# Side-chain swaps in a minibinder against a Flavobacteriales antibiotic biosynthesis monooxygenase

The starting design is an 85-residue minibinder that lays its first two helices against a mostly helical face of the target, an antibiotic biosynthesis monooxygenase from Flavobacteriales. All structures and binding effects here are computational predictions, with no experimental measurement behind them.

Target: MHGPMQRSWCKDGVCDLRPMGVIEDRVQLEPGHYVSIFISERSLDPPGYSEVMERMMEEAQKMEGYLGFESLRDGRDGVFMSYWQDLACVNAWAAHVGHRQAKERGVNEWYDAYRMVLCKVERTRWFRRAVSPRSA

Starting design: MKELSEEEKEEIKRDAELLRISLKEIIKTAKEEGKSKEQIAKLLGQALGNQGFMSGAFRSEAFKEELKKELTKVFEEEVKKLLAE

Binder Ile26 and Leu43 meet target Ala92, while binder Phe53 and Met54 cover target Val52 and Met56. Salt bridges join binder Asp15, Lys35 and Lys42 to target Lys103, Asp86 and Glu64, respectively. Each mutant is made from and compared with the reference, the best design so far. Swapped residues are always the binder's.

## 1. Positions 25 and 35

Swapping glutamate 25 to aspartate and lysine 35 to valine gives a far poorer predicted binder, with no reliable pose. Glu25 only grazes target Asn91, whereas Lys35 pairs with target Asp86 and touches Ala88. Valine cannot form that salt bridge, a plausible but unisolated cause.

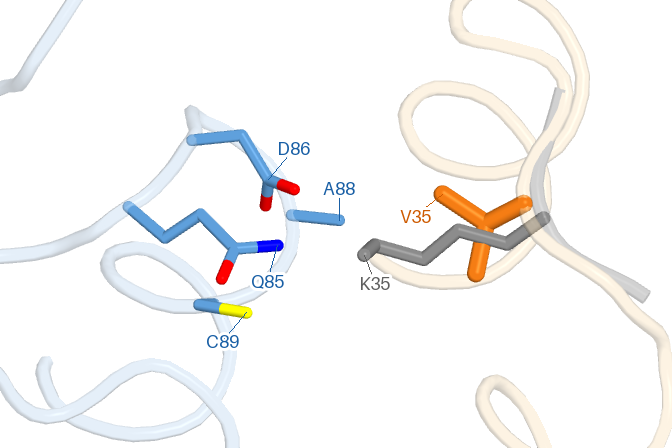
Lysine 35 to valine near target Asp86 and Ala88, overlaid on the reference pose, with the old side chain gray, the new orange and target residues blue. Throughout, dashed lines are the polar contacts of just the one model drawn; the description keeps to bonds found in a majority of the models.

## 2. Positions 29 and 55

With threonine 29 to valine and serine 55 to alanine, the mutant is a much better predicted binder and becomes the reference. Val29 gives up threonine's hydrogen bond to target Asn91 but still rests on Leu87 and Ala88, nonpolar neighbors that should suit it. Ala55 makes a backbone hydrogen bond to target Lys103, where serine had no steady contact. Binder Glu11 and Asp15 also gain packing against that lysine. Either swap could be responsible.

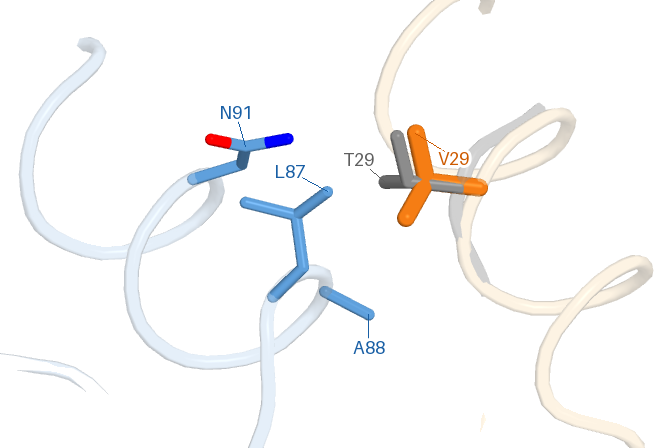
Threonine 29 to valine beside target Leu87, Ala88 and Asn91.

## 3. Positions 15, 19 and 46

Aspartate 15 to tyrosine, leucine 19 to isoleucine and glutamine 46 to isoleucine together make a far poorer predicted binder that cannot be placed confidently. In the reference, Asp15 bonds to target His99 and Lys103, Leu19 skims His99, and Gln46 hydrogen-bonds to the target backbone at Lys62 and Glu64. Removing both polar anchors may explain the result.

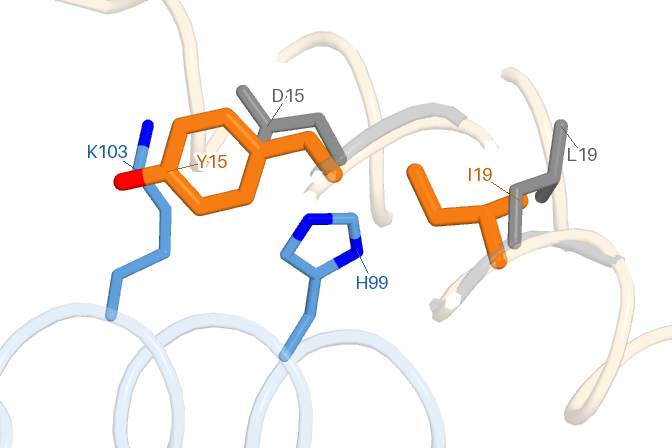
Aspartate 15 to tyrosine and leucine 19 to isoleucine near target His99 and Lys103, overlaid on the reference pose.

## 4. Positions 11, 18 and 58

This mutant carries glutamate 11 to tyrosine, leucine 18 to methionine and phenylalanine 58 to tyrosine, and is a much poorer predicted binder. Both Glu11 and the unchanged binder Asp15 lose their salt bridges to target Lys103. Met18 keeps target His99 but misses Ala102. These losses probably outweigh Tyr58's new hydrogen bond to the backbone of target Gly48.

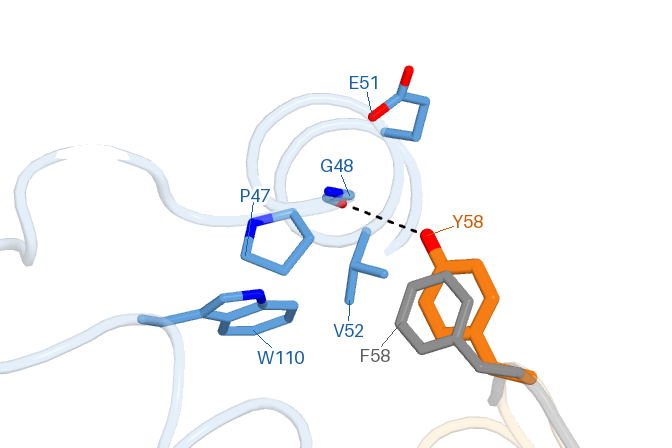
Phenylalanine 58 to tyrosine near target Gly48 and Val52.

## 5. Positions 18, 42 and 58

Combining leucine 18 to valine, lysine 42 to asparagine and phenylalanine 58 to tyrosine yields a poorer predicted binder. Val18 no longer reaches target Ala102, and Tyr58 again bonds to target Gly48. The shorter, neutral Asn42 forfeits the salt bridge to target Glu64, and binder Leu43 and Gln46 also lose hold of that residue, suggesting a loosened patch.

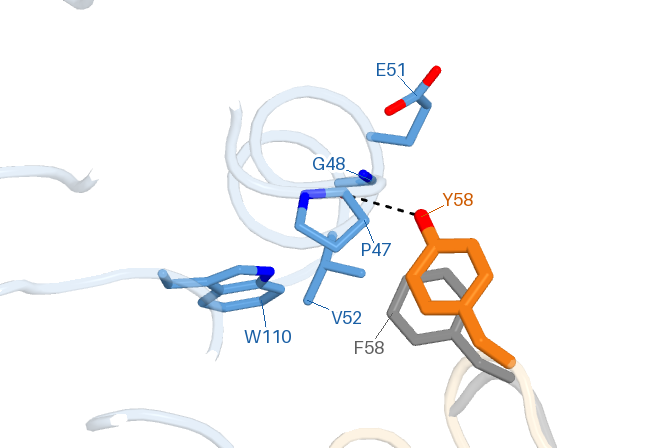
Phenylalanine 58 to tyrosine beside target Pro47, Gly48 and Val52.

## 6. Positions 18, 51 and 58

Leucine 18 to asparagine, glutamine 51 to valine and phenylalanine 58 to leucine produce a better predicted binder, and all carry forward. Val51 retains glutamine's packing on target Ala95, His96 and His99, without the hydrogen bond to His99. Asn18 lets go of target Ala102, and Leu58 of target Val52. Contacts alone do not explain the gain, though valine may be easier to bury than a polar amide.

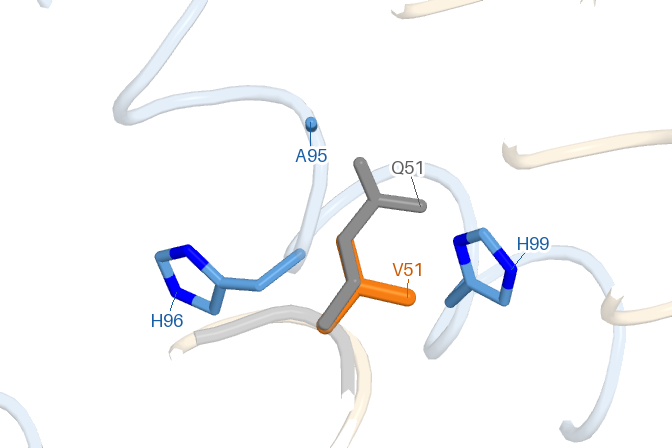
Glutamine 51 to valine against target Ala95, His96 and His99.

## 7. Position 25

Glutamate 25 to glutamine leaves a comparable predicted binder, and the reference stays. Both side chains merely brush target Asn91, so the negative charge appears dispensable.

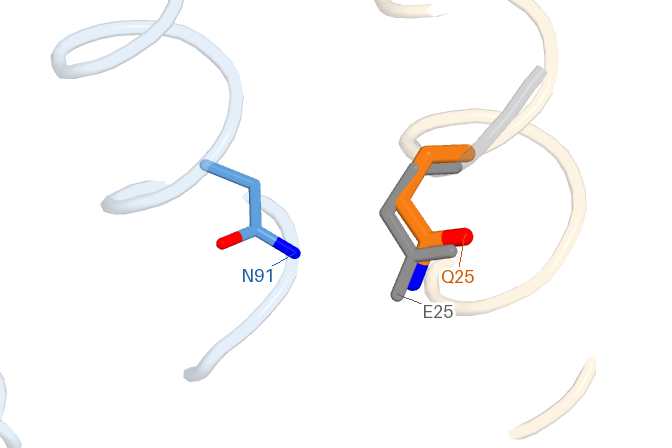
Glutamate 25 to glutamine near target Asn91.

## 8. Positions 25, 33 and 58

Swapping glutamate 25 to lysine, glutamate 33 to lysine and leucine 58 to isoleucine results in a far poorer predicted binder, lacking a credible pose. Glu25 is peripheral and Leu58 touches target Gly48, while Glu33 hydrogen-bonds to the backbone of target Leu87 and Ala88. Lysine cannot accept those bonds, but its share of the loss is unknown.

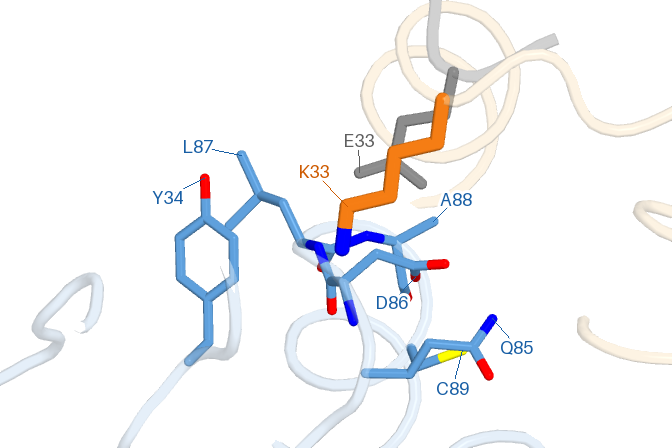
Glutamate 33 to lysine near target Asp86, Leu87 and Ala88, overlaid on the reference pose.

## 9. Positions 50 and 59

With asparagine 50 to leucine and arginine 59 to tyrosine, the mutant is neither a better nor a poorer predicted binder, and is not kept. Leu50 extends from target Met56 to Trp93 and His96. Tyr59 lies against target Lys103, replacing a clash of positive charges. Losses elsewhere, at target Gly48, Glu64 and Ala88, may cancel these gains.

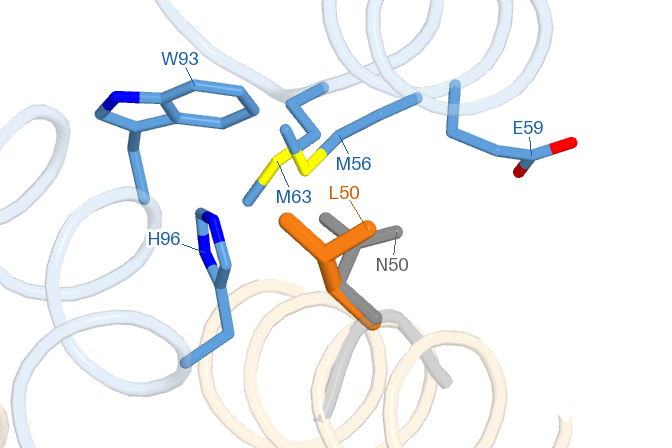
Asparagine 50 to leucine among target Met56, Trp93 and His96.

## 10. Positions 25, 51 and 63

Glutamate 25 to arginine, valine 51 to leucine and phenylalanine 63 to glutamine give a much poorer predicted binder whose placement is uncertain. Of the original residues, only Val51 touches the target appreciably. Leucine might fit badly against target His96 and His99, or losing Phe63 might disturb the binder's own fold.

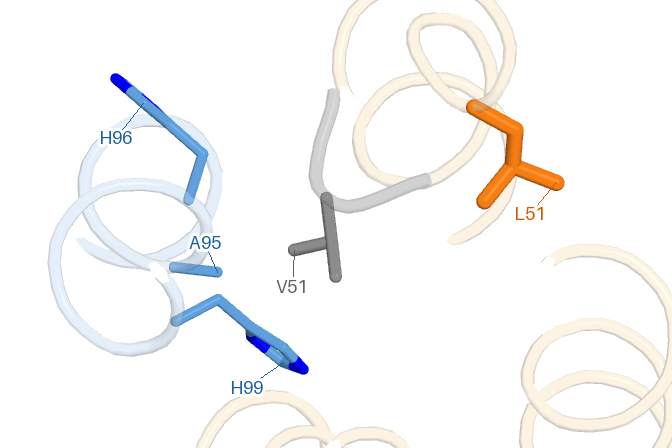
Valine 51 to leucine near target Ala95, His96 and His99, overlaid on the reference pose.

## 11. Positions 43 and 54

Pairing leucine 43 to glutamine with methionine 54 to phenylalanine makes a far poorer predicted binder, with no dependable pose. Leu43 normally covers target Ala88, Cys89 and Ala92, a nonpolar surface ill suited to an amide. Flexible Met54 nestles among target Val52, Met56, His96, Arg100 and Trp110, where a rigid ring may not fit.

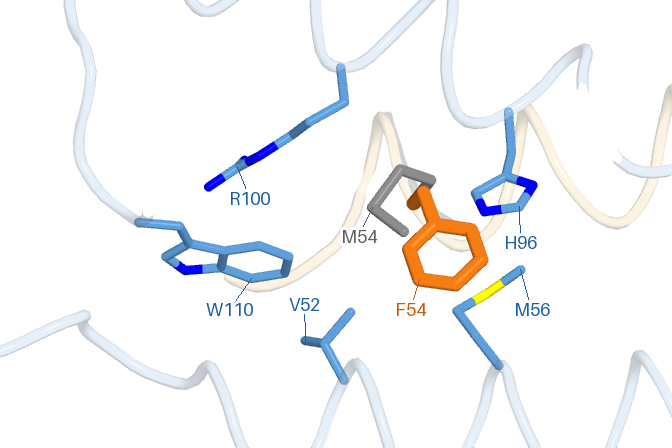
Methionine 54 to phenylalanine among target Val52, Met56, His96 and Trp110, overlaid on the reference pose.

## 12. Position 33

Glutamate 33 to phenylalanine, alone, gives a poorer predicted binder. The ring touches target Asp86 and Leu87 but cannot hydrogen-bond to the backbone of Leu87 and Ala88. Those bonds seem worth more than relieving the repulsion between glutamate and target Asp86.

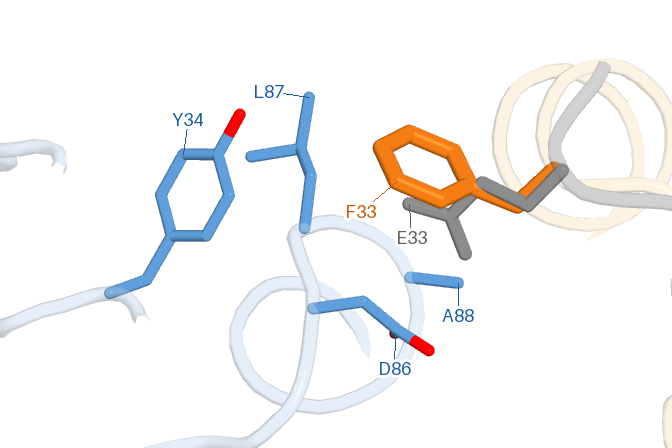
Glutamate 33 to phenylalanine beside target Asp86, Leu87 and Ala88.

## 13. Positions 29, 33 and 55

The mutant with valine 29 to leucine, glutamate 33 to asparagine and alanine 55 to glutamine is a poorer predicted binder. Leu29 adds contact with target Asn91, but Asn33 touches only target Asp86, perhaps too short for glutamate's backbone bonds. Gln55 meets target His99, and alanine's backbone bond to Lys103 disappears.

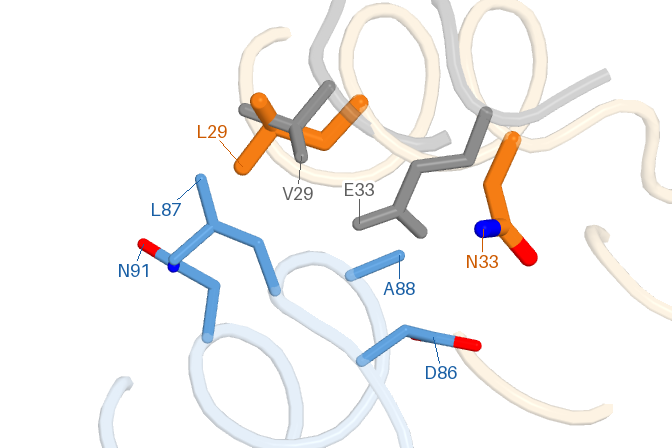
Valine 29 to leucine and glutamate 33 to asparagine near target Asp86, Leu87, Ala88 and Asn91.

## 14. Position 52

Glycine 52 to lysine yields a better predicted binder, which becomes the reference. Neither residue touches the target steadily, although binder Ser22 gains contact with target Ala95. Lysine favors helices more than glycine does, so it may stabilize the binder's second helix.

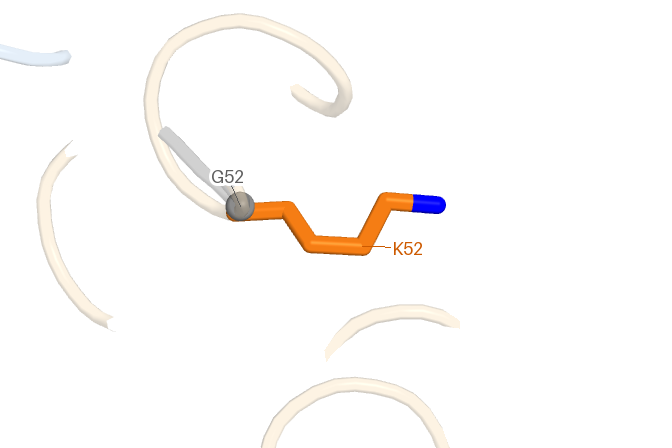
Glycine 52 to lysine, with no target residue close enough to draw.

## 15. Positions 29, 33 and 57

Valine 29 to leucine, glutamate 33 to lysine and alanine 57 to tyrosine add up to a poorer predicted binder. Leu29 again reaches target Asn91. Lys33 touches target Asp86 without a salt bridge, and glutamate's backbone bonds are gone. Tyr57 gains target Gly48 and a hydrogen bond to Glu51, but drops alanine's backbone bond to Lys103. The new contacts apparently fail to compensate.

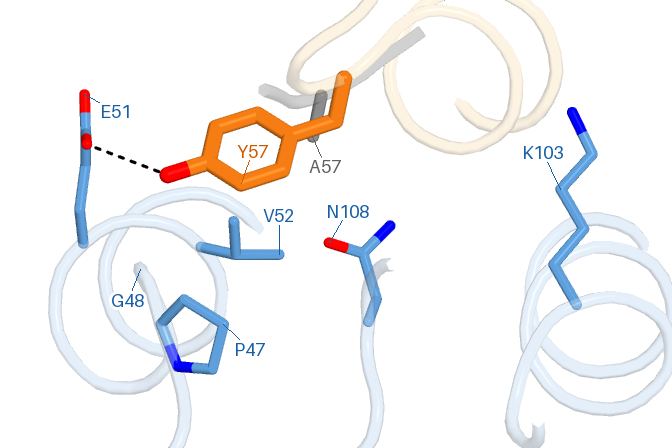
Alanine 57 to tyrosine near target Gly48, Glu51, Val52 and Lys103.

## 16. Position 19

Swapping leucine 19 to phenylalanine gives a far poorer predicted binder. Leucine has no steady target contact, while Phe19 packs against target His99 and forms a backbone hydrogen bond with it. Binder Asp15, however, loses both its hydrogen bond and its packing there, suggesting that the ring displaces a more useful interaction.

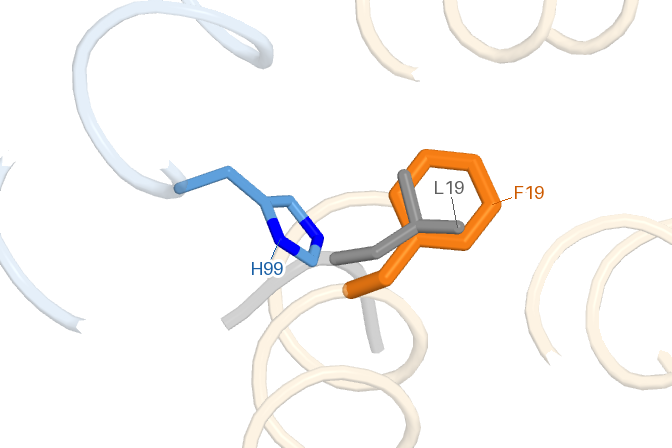
Phenylalanine 19, replacing leucine, beside target His99.

## 17. Positions 18, 50 and 57

With asparagine 18 to threonine, asparagine 50 to phenylalanine and alanine 57 to glutamate, the result is a much poorer predicted binder. Thr18 leans further onto target His99, and Phe50 trades target Met56 for Glu59, Met63, Trp93 and His96. Glu57 pairs with target Arg55 but loses the backbone bond to Lys103. Binder Met54 and Ala55 come away from target His99, so the added bulk may unseat the helix.

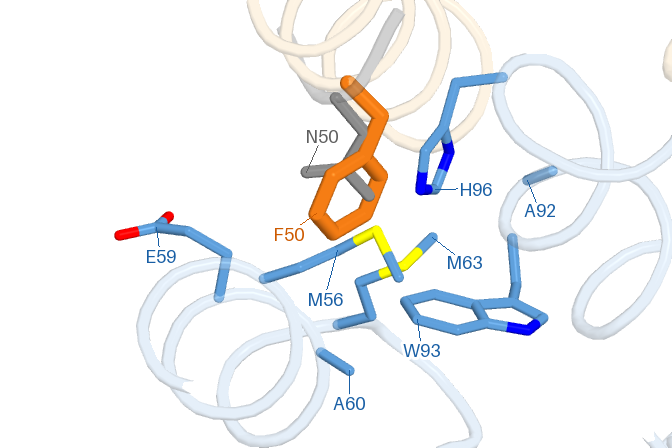
Asparagine 50 to phenylalanine among target Met56, Glu59, Met63, Trp93 and His96.

## The final design and what the target favors

The best design is mutant 14, which combines Asn18, Val29, Val51, Lys52, Ala55 and Leu58. It is a far better predicted binder than the start, and its interface is modelled with confidence.

Final design: MKELSEEEKEEIKRDAENLRISLKEIIKVAKEEGKSKEQIAKLLGQALGNVKFMAGALRSEAFKEELKKELTKVFEEEVKKLLAE

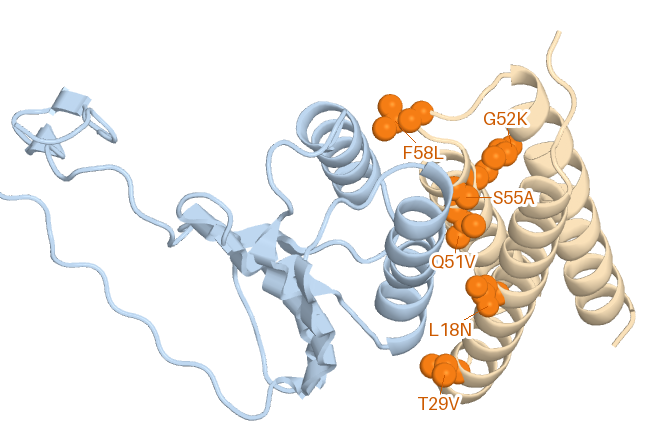
The final complex, with the target pale blue, the binder pale orange and side chains that differ from the start as orange spheres.

The predictions favor a nonpolar center of well-matched side chains. Binder Ile26, Val29 and Leu43 cover the target surface from Leu87 to Ala92. Binder Val51 and Ala55 sit compactly against target His99, and binder Phe53 and flexible Met54 cover target Val52 and Met56. Away from the interface, helix-friendly lysine is preferred to glycine at binder position 52.

Around this center, the predictions favor keeping the polar anchors: binder Glu33 on the backbone of target Leu87 and Ala88, Asp15 on target His99, Lys35 on target Asp86, and Lys42 and Gln46 at target Glu64. They disfavor phenylalanine at binder position 19 or 33. Aromatic swaps at 50, 54 and 57 also accompany poorer predicted binders, though only in combination with other swaps. Above all, the models argue against adding contacts at the expense of the existing hold on target His99 and the Leu87–Ala88 backbone.